Edits to a nanobody against a DUF302 domain-containing protein

The target is a DUF302 domain-containing protein from Burkholderiaceae: MTTQPEPSAAPPSTALTLPSRHDFQTTVIRLKEALAASGITLFADIDQAAAAREAGMALRPTRLFLFGNPKAGTPVMVANPLAALELPLRAVIWEDDEHAVHLTYHDVTKTLGGVYRVDPSIYAPLSRMPGLLQRIVDED

The starting nanobody, numbered sequentially rather than by an antibody scheme: QLQLVESGGGLVQAGGSLRLSCTASGSLKREGWFRQGPGKEREFVAVIRIEDGIEYYVDSVKGRFTISRDNAKNTLYLQMNSLKSEDTAVYYCAAQPVSNKRRFYWGKGTRVTVSS

This is the structural model for those sequences.
């Protein structure tokens, strides 16, 4: 009898997930090496599993990294101050229940370009991140 | 076959120092130290990339711990200064052989206890 519509589908996810060929700790170290070699500042390294444990809860290995370069990010925030919710860039290295390791990050074209409507010429320096992140999870 | 043998653990008073060593066999890409404190997961402490000697440290030990390697003896060291009770843990030597750069292999560990 009821014809209530189903809830609208959520917008497509902006997240991209890369499978890592390396174990968890190697993936973390490779990320730190790649950021340092590229002159990218690591602003935060948040061990979410450790934080859960301190709160008396369990979470599989999960680390959140905030990283960036003010020279690349500042023009984006000048163009749209709300884009500061997406900067500095972030990536999560996490382990699933089969112990496979993944790296997840947001696609800047969909977030900065799509959601925040920043011109691609302004966020172009950030568009190099997918290649760097792919190399972290790939073989040498 | 990769074999990792740690030594140098012990009991030390806060503010003191210890030097850990690890002998390893084989050709390595990375070698380092991890630790597991009471009730905690194993955590990264320091690692050295063998080809260029670049060192990485967890923030909590920067300025206090120094990783180094004697390549002729295939021996890795961790100099731990200004020790704190929070540094109490089992310390594991870890290495990545050039034949398998995708994971760390672990030693059996050496206990470090820092008393106040």
């Amino acid at each position: 009898m009821t014809t209530q519509p189903e809830p609208s589908a959520a917008p497509p996810s902006t997240a991209l997930t890369l499978p890592s060929r390396h174990d968890f700790q190697t993936t973390v170290i490779r990320l730190k090496e790649a950021l340092a070699a590229s002159g990218i500042t690591l602003f935060a390294d948040i061990d979410q599993a450790a934080a859960a444990r301190e709160a008396g809860m369990a979470l599989r290995p999960t680390r959140l990294f905030l990283f960036g370069n003010p020279k690349a990010g500042t023009p984006v925030m000048v163009a749209n101050p709300l884009a500061a919710l997406e900067l500095p860039l972030r990536a999560v290295i996490w382990e699933d229940d089969e112990h496979a390791v993944h790296l997840t990050y947001h696609d800047v074209t969909k977030t900065l370009g799509g959601v925040y409507r920043v011109d691609p010429s302004i966020y172009a320096p950030l568009s190099r991140m997918p290649g760097l992140l792919q190399r972290i999870v790939d073989e040498d | 076959q990769l074999q990792l043998v740690e030594s140098g653990g012990g009991l030390v008073q806060a503010g003191g120092s210890l030097r850990l060593s690890c002998t390893a066999s084989g050709s390595l890409k990375r070698e380092g130290w991890f630790r597991q404190g009471p009730g905690k997961e194993r955590e990264f402490v320091a690692v050295i990339r063998i080809e260029d000697g670049i060192e990485y440290y967890v923030d909590s030990v920067k300025g206090r711990f120094t990783i180094s390697r004697d390549n002729a003896k295939n021996t890795l060291y961790l100099q731990m200064n200004s020790l704190k009770s929070e540094d109490t843990a089992v310390y594991y030597c870890a290495a990545q052989p050039v034949s398998n750069k995708r994971r760390f292999y672990w030693g059996k560990g050496t206990r470090v206890t820092v008393s106040s």

Structures and outcomes here are all computational, coming from prediction and not from an assay.

The first mutant, Arg103Gly, is predicted to be neutral, so the starting design remains the incumbent. Binder Arg103 rests against target Asp23, whereas glycine only grazes Asp23 and Thr26. Binder Phe104 also loses its backbone hydrogen bond to target Asp23 and its contact with Gln25, while binder Tyr56 gains a contact with target Lys32. The Arg103 side chain seems dispensable in this setting.

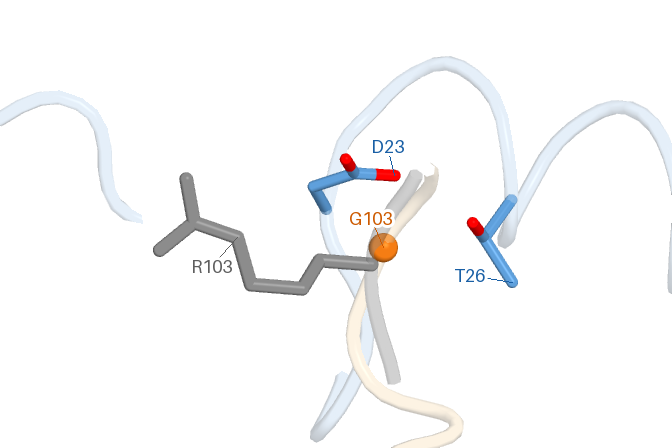
Arg103Gly near target Asp23 and Thr26, with the old side chain in gray, the new one in orange and target residues in blue. Dashes in these pictures mark polar contacts in a single prediction; the text follows the consensus of the predictions, so the two can differ.

Gln96Ile + Lys101Asp scores below the incumbent and is dropped. Binder Gln96 hydrogen-bonds to target Thr26, and binder Lys101 forms a salt bridge with target Asp140. The mutant cannot be placed reliably, but isoleucine has no side-chain group for that hydrogen bond, and aspartate would face a like charge. Either edit could be responsible.

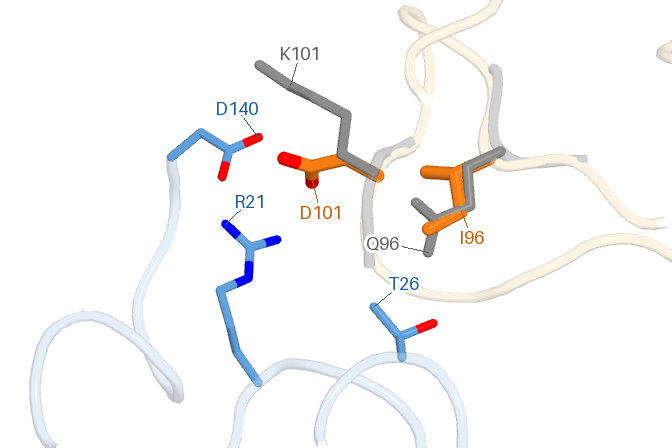
Gln96Ile + Lys101Asp with target Arg21, Thr26 and Asp140.

Tyr56Asn is predicted to bind more tightly and becomes the incumbent. The tyrosine lies against target Glu33, while the asparagine contacts neighboring Lys32 on the same helix. A small polar group may suit this charged surface better than an aromatic ring. Elsewhere, binder Lys101 gains packing against target Asp140, and binder Phe104 gives up its contacts with target Asp23 and Gln25.

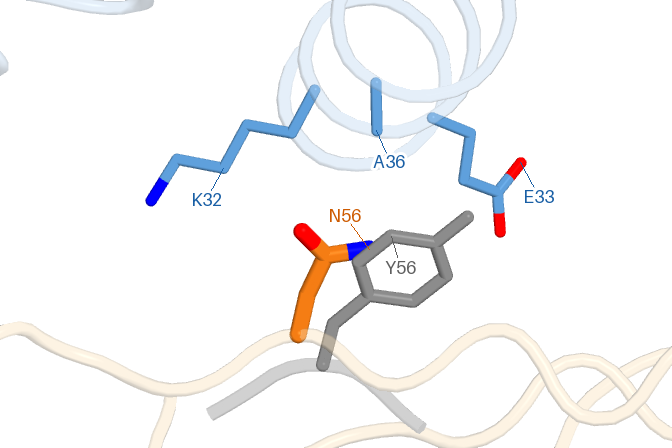
Tyr56Asn beside target Lys32, Glu33 and Ala36.

Lys29Arg + Asn56Pro is predicted to be deleterious and is not kept. Binder position 29 exchanges a salt bridge with target Asp140 for packing and a hydrogen bond to that residue's backbone. Position 56 leaves target Lys32 for Glu33, Ala36 and Ala37. The whole binder shifts, and its Phe44 comes off target Ile29. Proline's constrained backbone might cause the move, though the two edits are not separated.

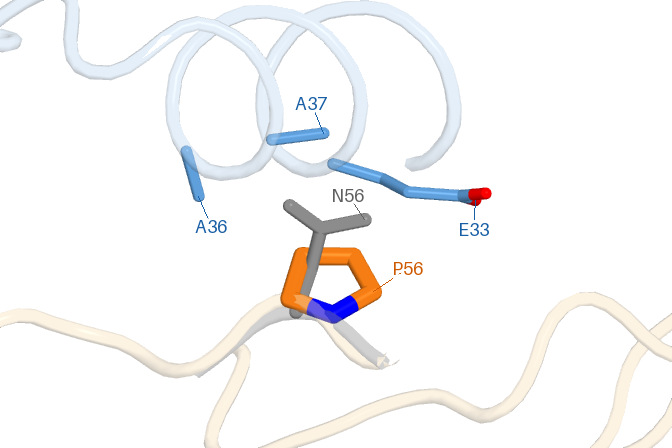
Asn56Pro with target Glu33, Ala36 and Ala37, the old binder superimposed on the new pose.

Lys29His + Phe104Ser scores far below the incumbent, and no dependable binding geometry emerges. Histidine, mostly uncharged, is a doubtful replacement in the salt bridge to target Asp140. Serine removes the ring that covers the hydrophobic side chain of target Ile29. Both losses are plausible causes.

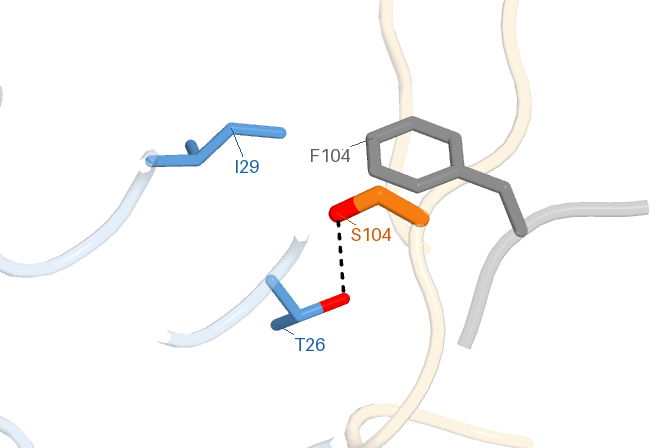
Phe104Ser near target Thr26 and Ile29.

With Arg30Gln, the nanobody is predicted to bind much more weakly. Binder Arg30 sits near a like charge, the target's own Arg30, but also forms a salt bridge with target Glu33. Glutamine would remove the repulsion and the bridge together. The mutant's placement is uncertain, but the result suggests that the bridge is worth more than the repulsion costs.

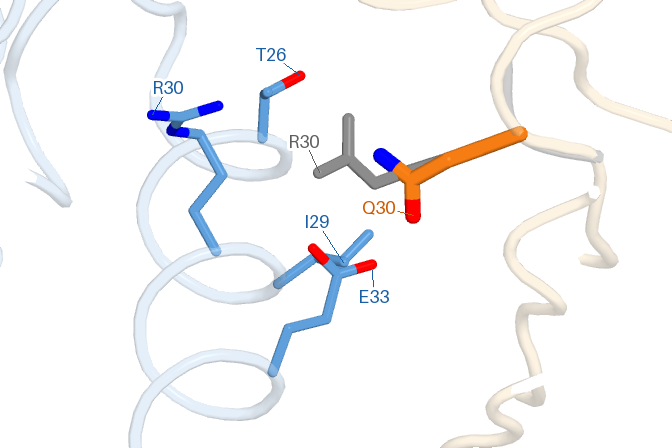
Arg30Gln overlaid on the earlier pose, with target Thr26, Ile29, Arg30 and Glu33.

Asn56Asp + Arg102Asn scores above the incumbent, and both edits are carried forward. Binder Asp56 turns a simple contact with target Lys32 into a salt bridge. Binder Asn102 loses the arginine's bridge to target Glu139 and its backbone bond to Thr26, but it avoids the like charge of Arg21, hydrogen-bonds to His22 and keeps the backbone pairing with Asp23. The new charge pair is an appealing explanation, yet this mutant cannot assign the gain to either edit.

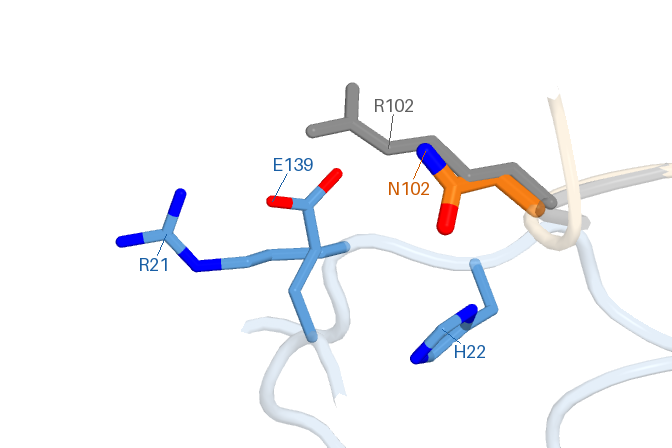
Arg102Asn among target Arg21, His22 and Glu139.

Lys101Gly + Asn102Arg is predicted to be strongly deleterious. In the incumbent, Lys101 leans on target Asp140 and Asn102 hydrogen-bonds to target His22; the mutant has no trustworthy pose to compare. Earlier incumbents accommodate Arg102, so suspicion falls on glycine, which removes the side chain facing Asp140 and may loosen the binder's loop.

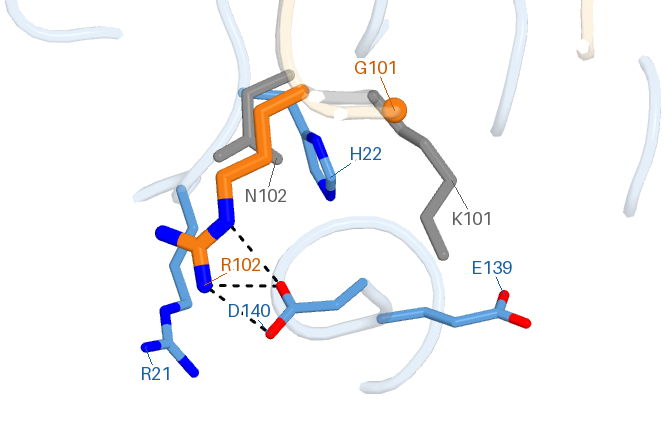
Lys101Gly + Asn102Arg with target Arg21, His22, Glu139 and Asp140.

Lys29Asn + Asn102His scores below the incumbent. Binder Lys29 only brushes target Asp140 at this stage, and asparagine there makes no consistent contact. Binder His102 retains the contacts with target Arg21, His22 and Asp23 and adds a hydrogen bond to Glu139. The contacts do not readily explain the decline.

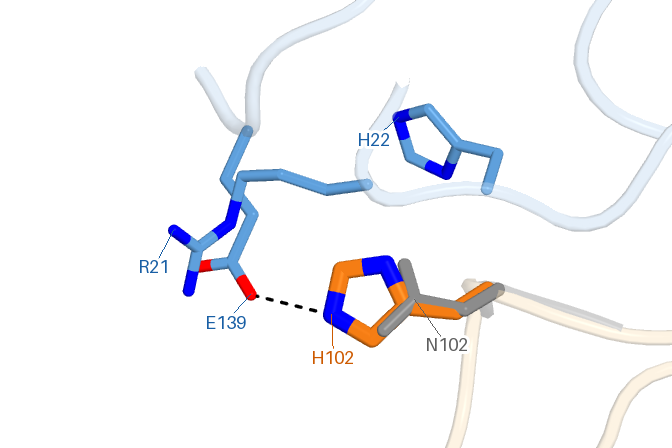
Asn102His beside target Arg21, His22 and Glu139.

For Arg30Lys + Asn102Asp, the prediction is much weaker binding, with the complex left unresolved. Binder Arg30 lies against target Ile29 and bridges to Glu33, and lysine keeps its charge but lacks its broad guanidinium group. Aspartate at 102 replaces the amide that bonds to target His22 and could be repelled by target Glu139. Both edits look conservative, and their shares of the loss are unknown.

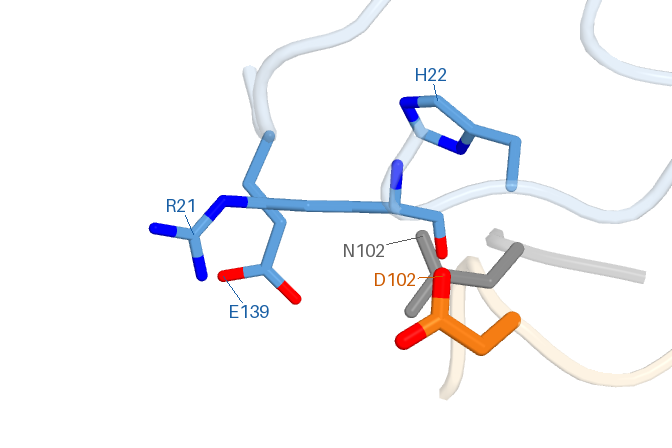
Asn102Asp overlaid on the earlier pose, with target Arg21, His22 and Glu139.

Asp56Tyr is predicted to be deleterious, so aspartate stays. The restored tyrosine settles against target Glu33, and the salt bridge to Lys32 disappears. New contacts from binder Asn102 to target Thr26 and from binder Phe104 to target Gln25 do not make up the difference. This single edit shows that aspartate is favored over tyrosine here, probably because it complements Lys32.

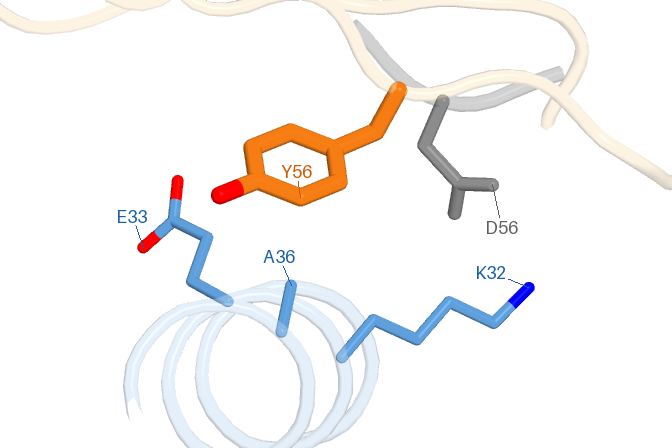
Asp56Tyr near target Lys32, Glu33 and Ala36.

Lys101Asn scores far below the incumbent and is set aside. Binder Lys101 contacts target Asp140, and with asparagine the nanobody is no longer docked with any confidence. In this loop, with Asn102 next door, losing a long positive side chain near an acidic residue appears costly.

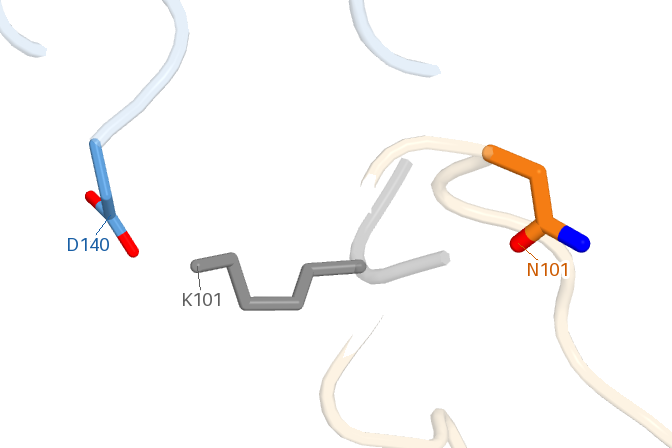
Lys101Asn overlaid on the earlier pose, with target Asp140.

Lys101Asn + Asn102Arg is predicted to be beneficial and takes over as the incumbent. Binder Asn101 hydrogen-bonds to target Asp140. Binder Arg102 gives up target Arg21 and His22, keeps the backbone pairing with Asp23, and regains the backbone bond to Thr26 and the salt bridge to Glu139. The effect of Asn101 therefore depends on its neighbor. One reading is that the loop needs a positive charge at 101 or 102 to face these acidic residues. Charge alone seems insufficient, since Gly101 beside the same arginine fares so poorly.

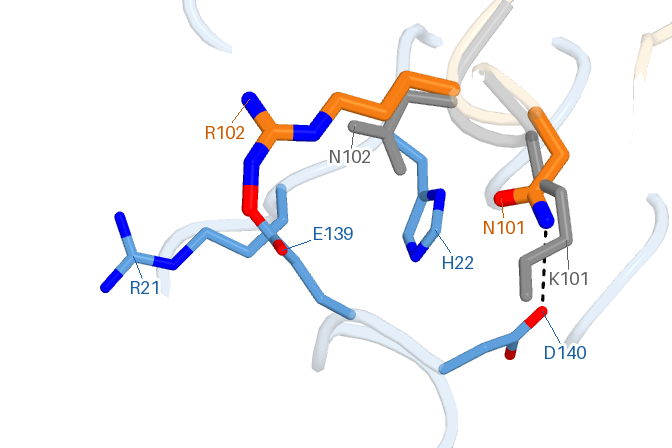
Lys101Asn + Asn102Arg with target Arg21, His22, Glu139 and Asp140.

Val47Met + Ile54Lys is predicted to bind far more weakly and yields no credible arrangement of the two chains. Binder Val47 sits against target Ile29, where the longer methionine may not fit. Binder Ile54 hardly reaches target Glu33, and any attraction a lysine might offer there fails to rescue the pair.

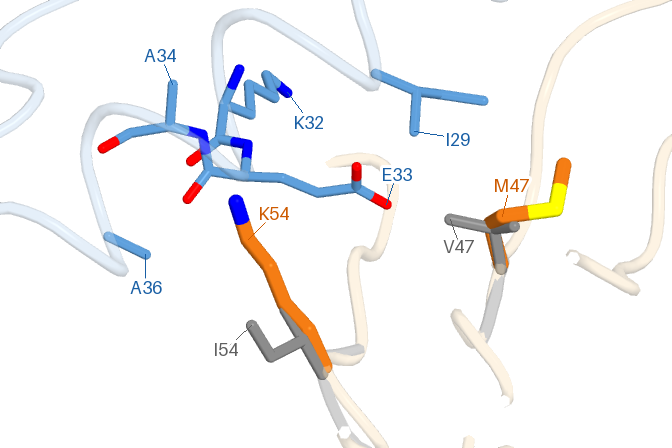
Val47Met + Ile54Lys overlaid on the earlier pose, with target Ile29, Lys32, Glu33, Ala34 and Ala36.

Arg102Tyr + Arg103Asn scores far below the incumbent. The edits remove the charge that pairs with target Glu139 and the arginine resting on target Asp23, and the new contacts cannot be assigned. Because glycine at 103 is neutral in the starting design, position 102 is the likelier source of the loss, although it is not isolated.

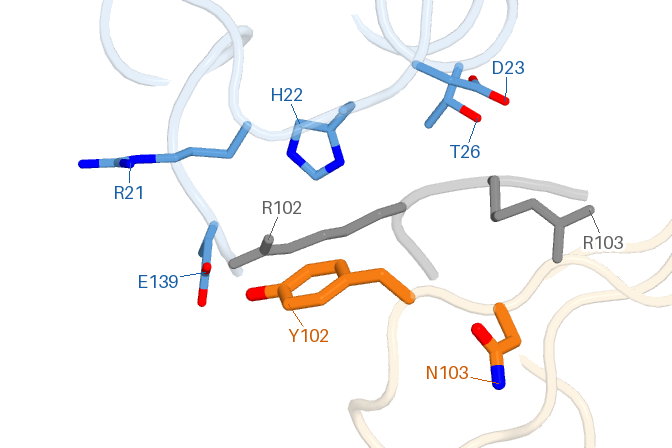
Arg102Tyr + Arg103Asn overlaid on the earlier pose, with target Arg21, His22, Asp23, Thr26 and Glu139.

A large deleterious effect is predicted for Arg49Lys + Asp56Tyr. Binder Arg49 forms a salt bridge with target Glu33, which the shorter lysine scarcely contacts. Binder Tyr56 again abandons the bridge to target Lys32 and lies against Glu33. Both charge pairs are lost, and a new one between binder Glu41 and target Arg53 does not compensate. The drop exceeds that of Asp56Tyr alone, hinting that Arg49 matters, though the incumbents differ.

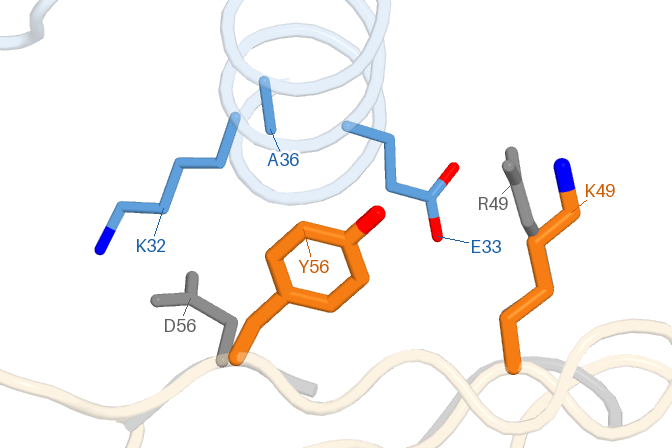
Arg49Lys + Asp56Tyr beside target Lys32, Glu33 and Ala36.

Asn101Phe + Arg103Leu scores far below the incumbent, with its position on the target in doubt. Phenylalanine cannot reproduce the side-chain hydrogen bond to target Asp140, and leucine replaces the arginine lying on target Asp23. Hydrophobic groups are probably poor partners for these acidic loop residues.

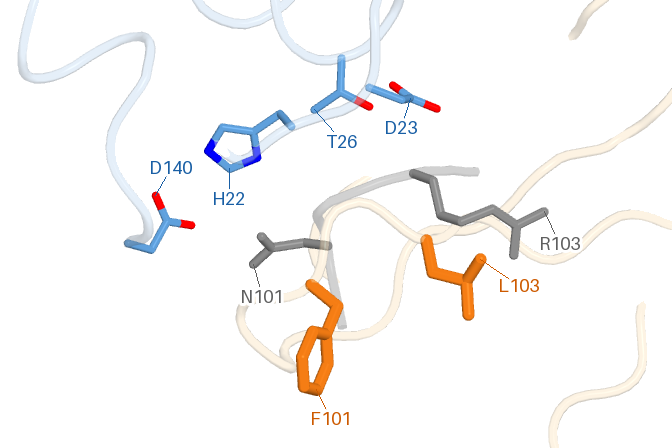
Asn101Phe + Arg103Leu overlaid on the earlier pose, with target His22, Asp23, Thr26 and Asp140.

Ile54Leu + Arg102Leu is predicted to bind much more weakly, and the incumbent stands. No reliable structure is available for the mutant. Binder Ile54 has only a marginal contact with target Glu33, whereas leucine at 102 cannot maintain the salt bridge to target Glu139. That makes Arg102Leu the more probable cause, without clearing the other edit.

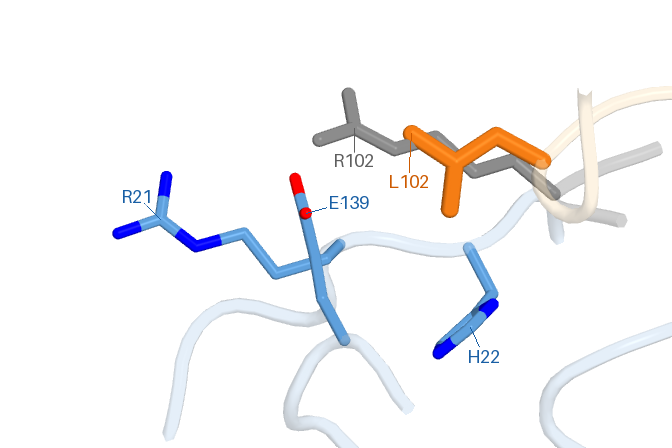
Arg102Leu overlaid on the earlier pose, with target Arg21, His22 and Glu139.

The best design is the incumbent produced by Lys101Asn + Asn102Arg. With position 102 back at arginine, it differs from the start only by Tyr56Asp + Lys101Asn. It scores far above the starting nanobody, and its interface is predicted with moderate confidence.

Its sequence: QLQLVESGGGLVQAGGSLRLSCTASGSLKREGWFRQGPGKEREFVAVIRIEDGIEDYVDSVKGRFTISRDNAKNTLYLQMNSLKSEDTAVYYCAAQPVSNNRRFYWGKGTRVTVSS

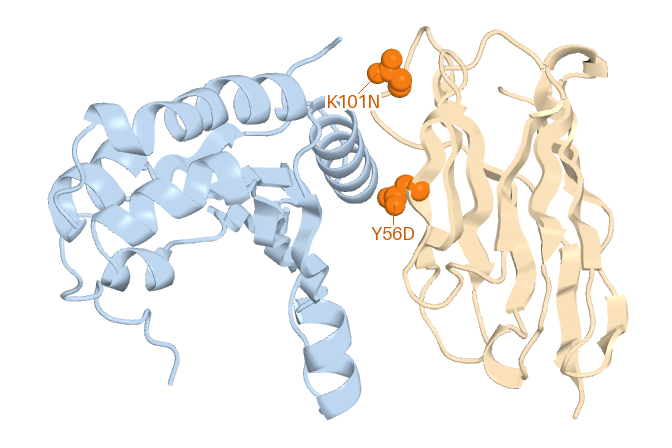
The final complex, with the target in pale blue, the binder in pale orange and the side chains that differ from the start as orange spheres.

The predictions favor a binder that covers a small hydrophobic patch on the target helix and matches the charges around it. Binder Phe44, Val47 and Phe104 gather on target Ile29, with Phe34 and Phe44 against target Gln25 and Gln96 hydrogen-bonded to target Thr26. Further along the helix, target Glu33 pairs with arginines at binder positions 30 and 49, and target Lys32 favors a small polar residue at 56, with aspartate supplying a salt bridge.

At the target's acidic end, the favored arrangement has binder Lys29 and Asn101 on target Asp140, and binder Arg102 bridging to target Glu139 while its backbone pairs with target Asp23. Positions 101 and 102 are best chosen together, keeping a polar side chain at 101 and a positive charge on at least one of them.

The predictions disfavor glutamine at binder position 30, tyrosine at 56, and asparagine at both 101 and 102. On the weaker evidence of paired edits, they also argue against lysine in place of binder Arg30 or Arg49, proline at 56, glycine at 101, acidic or hydrophobic residues at 101 and 102, and disturbing the side chains that cover target Ile29.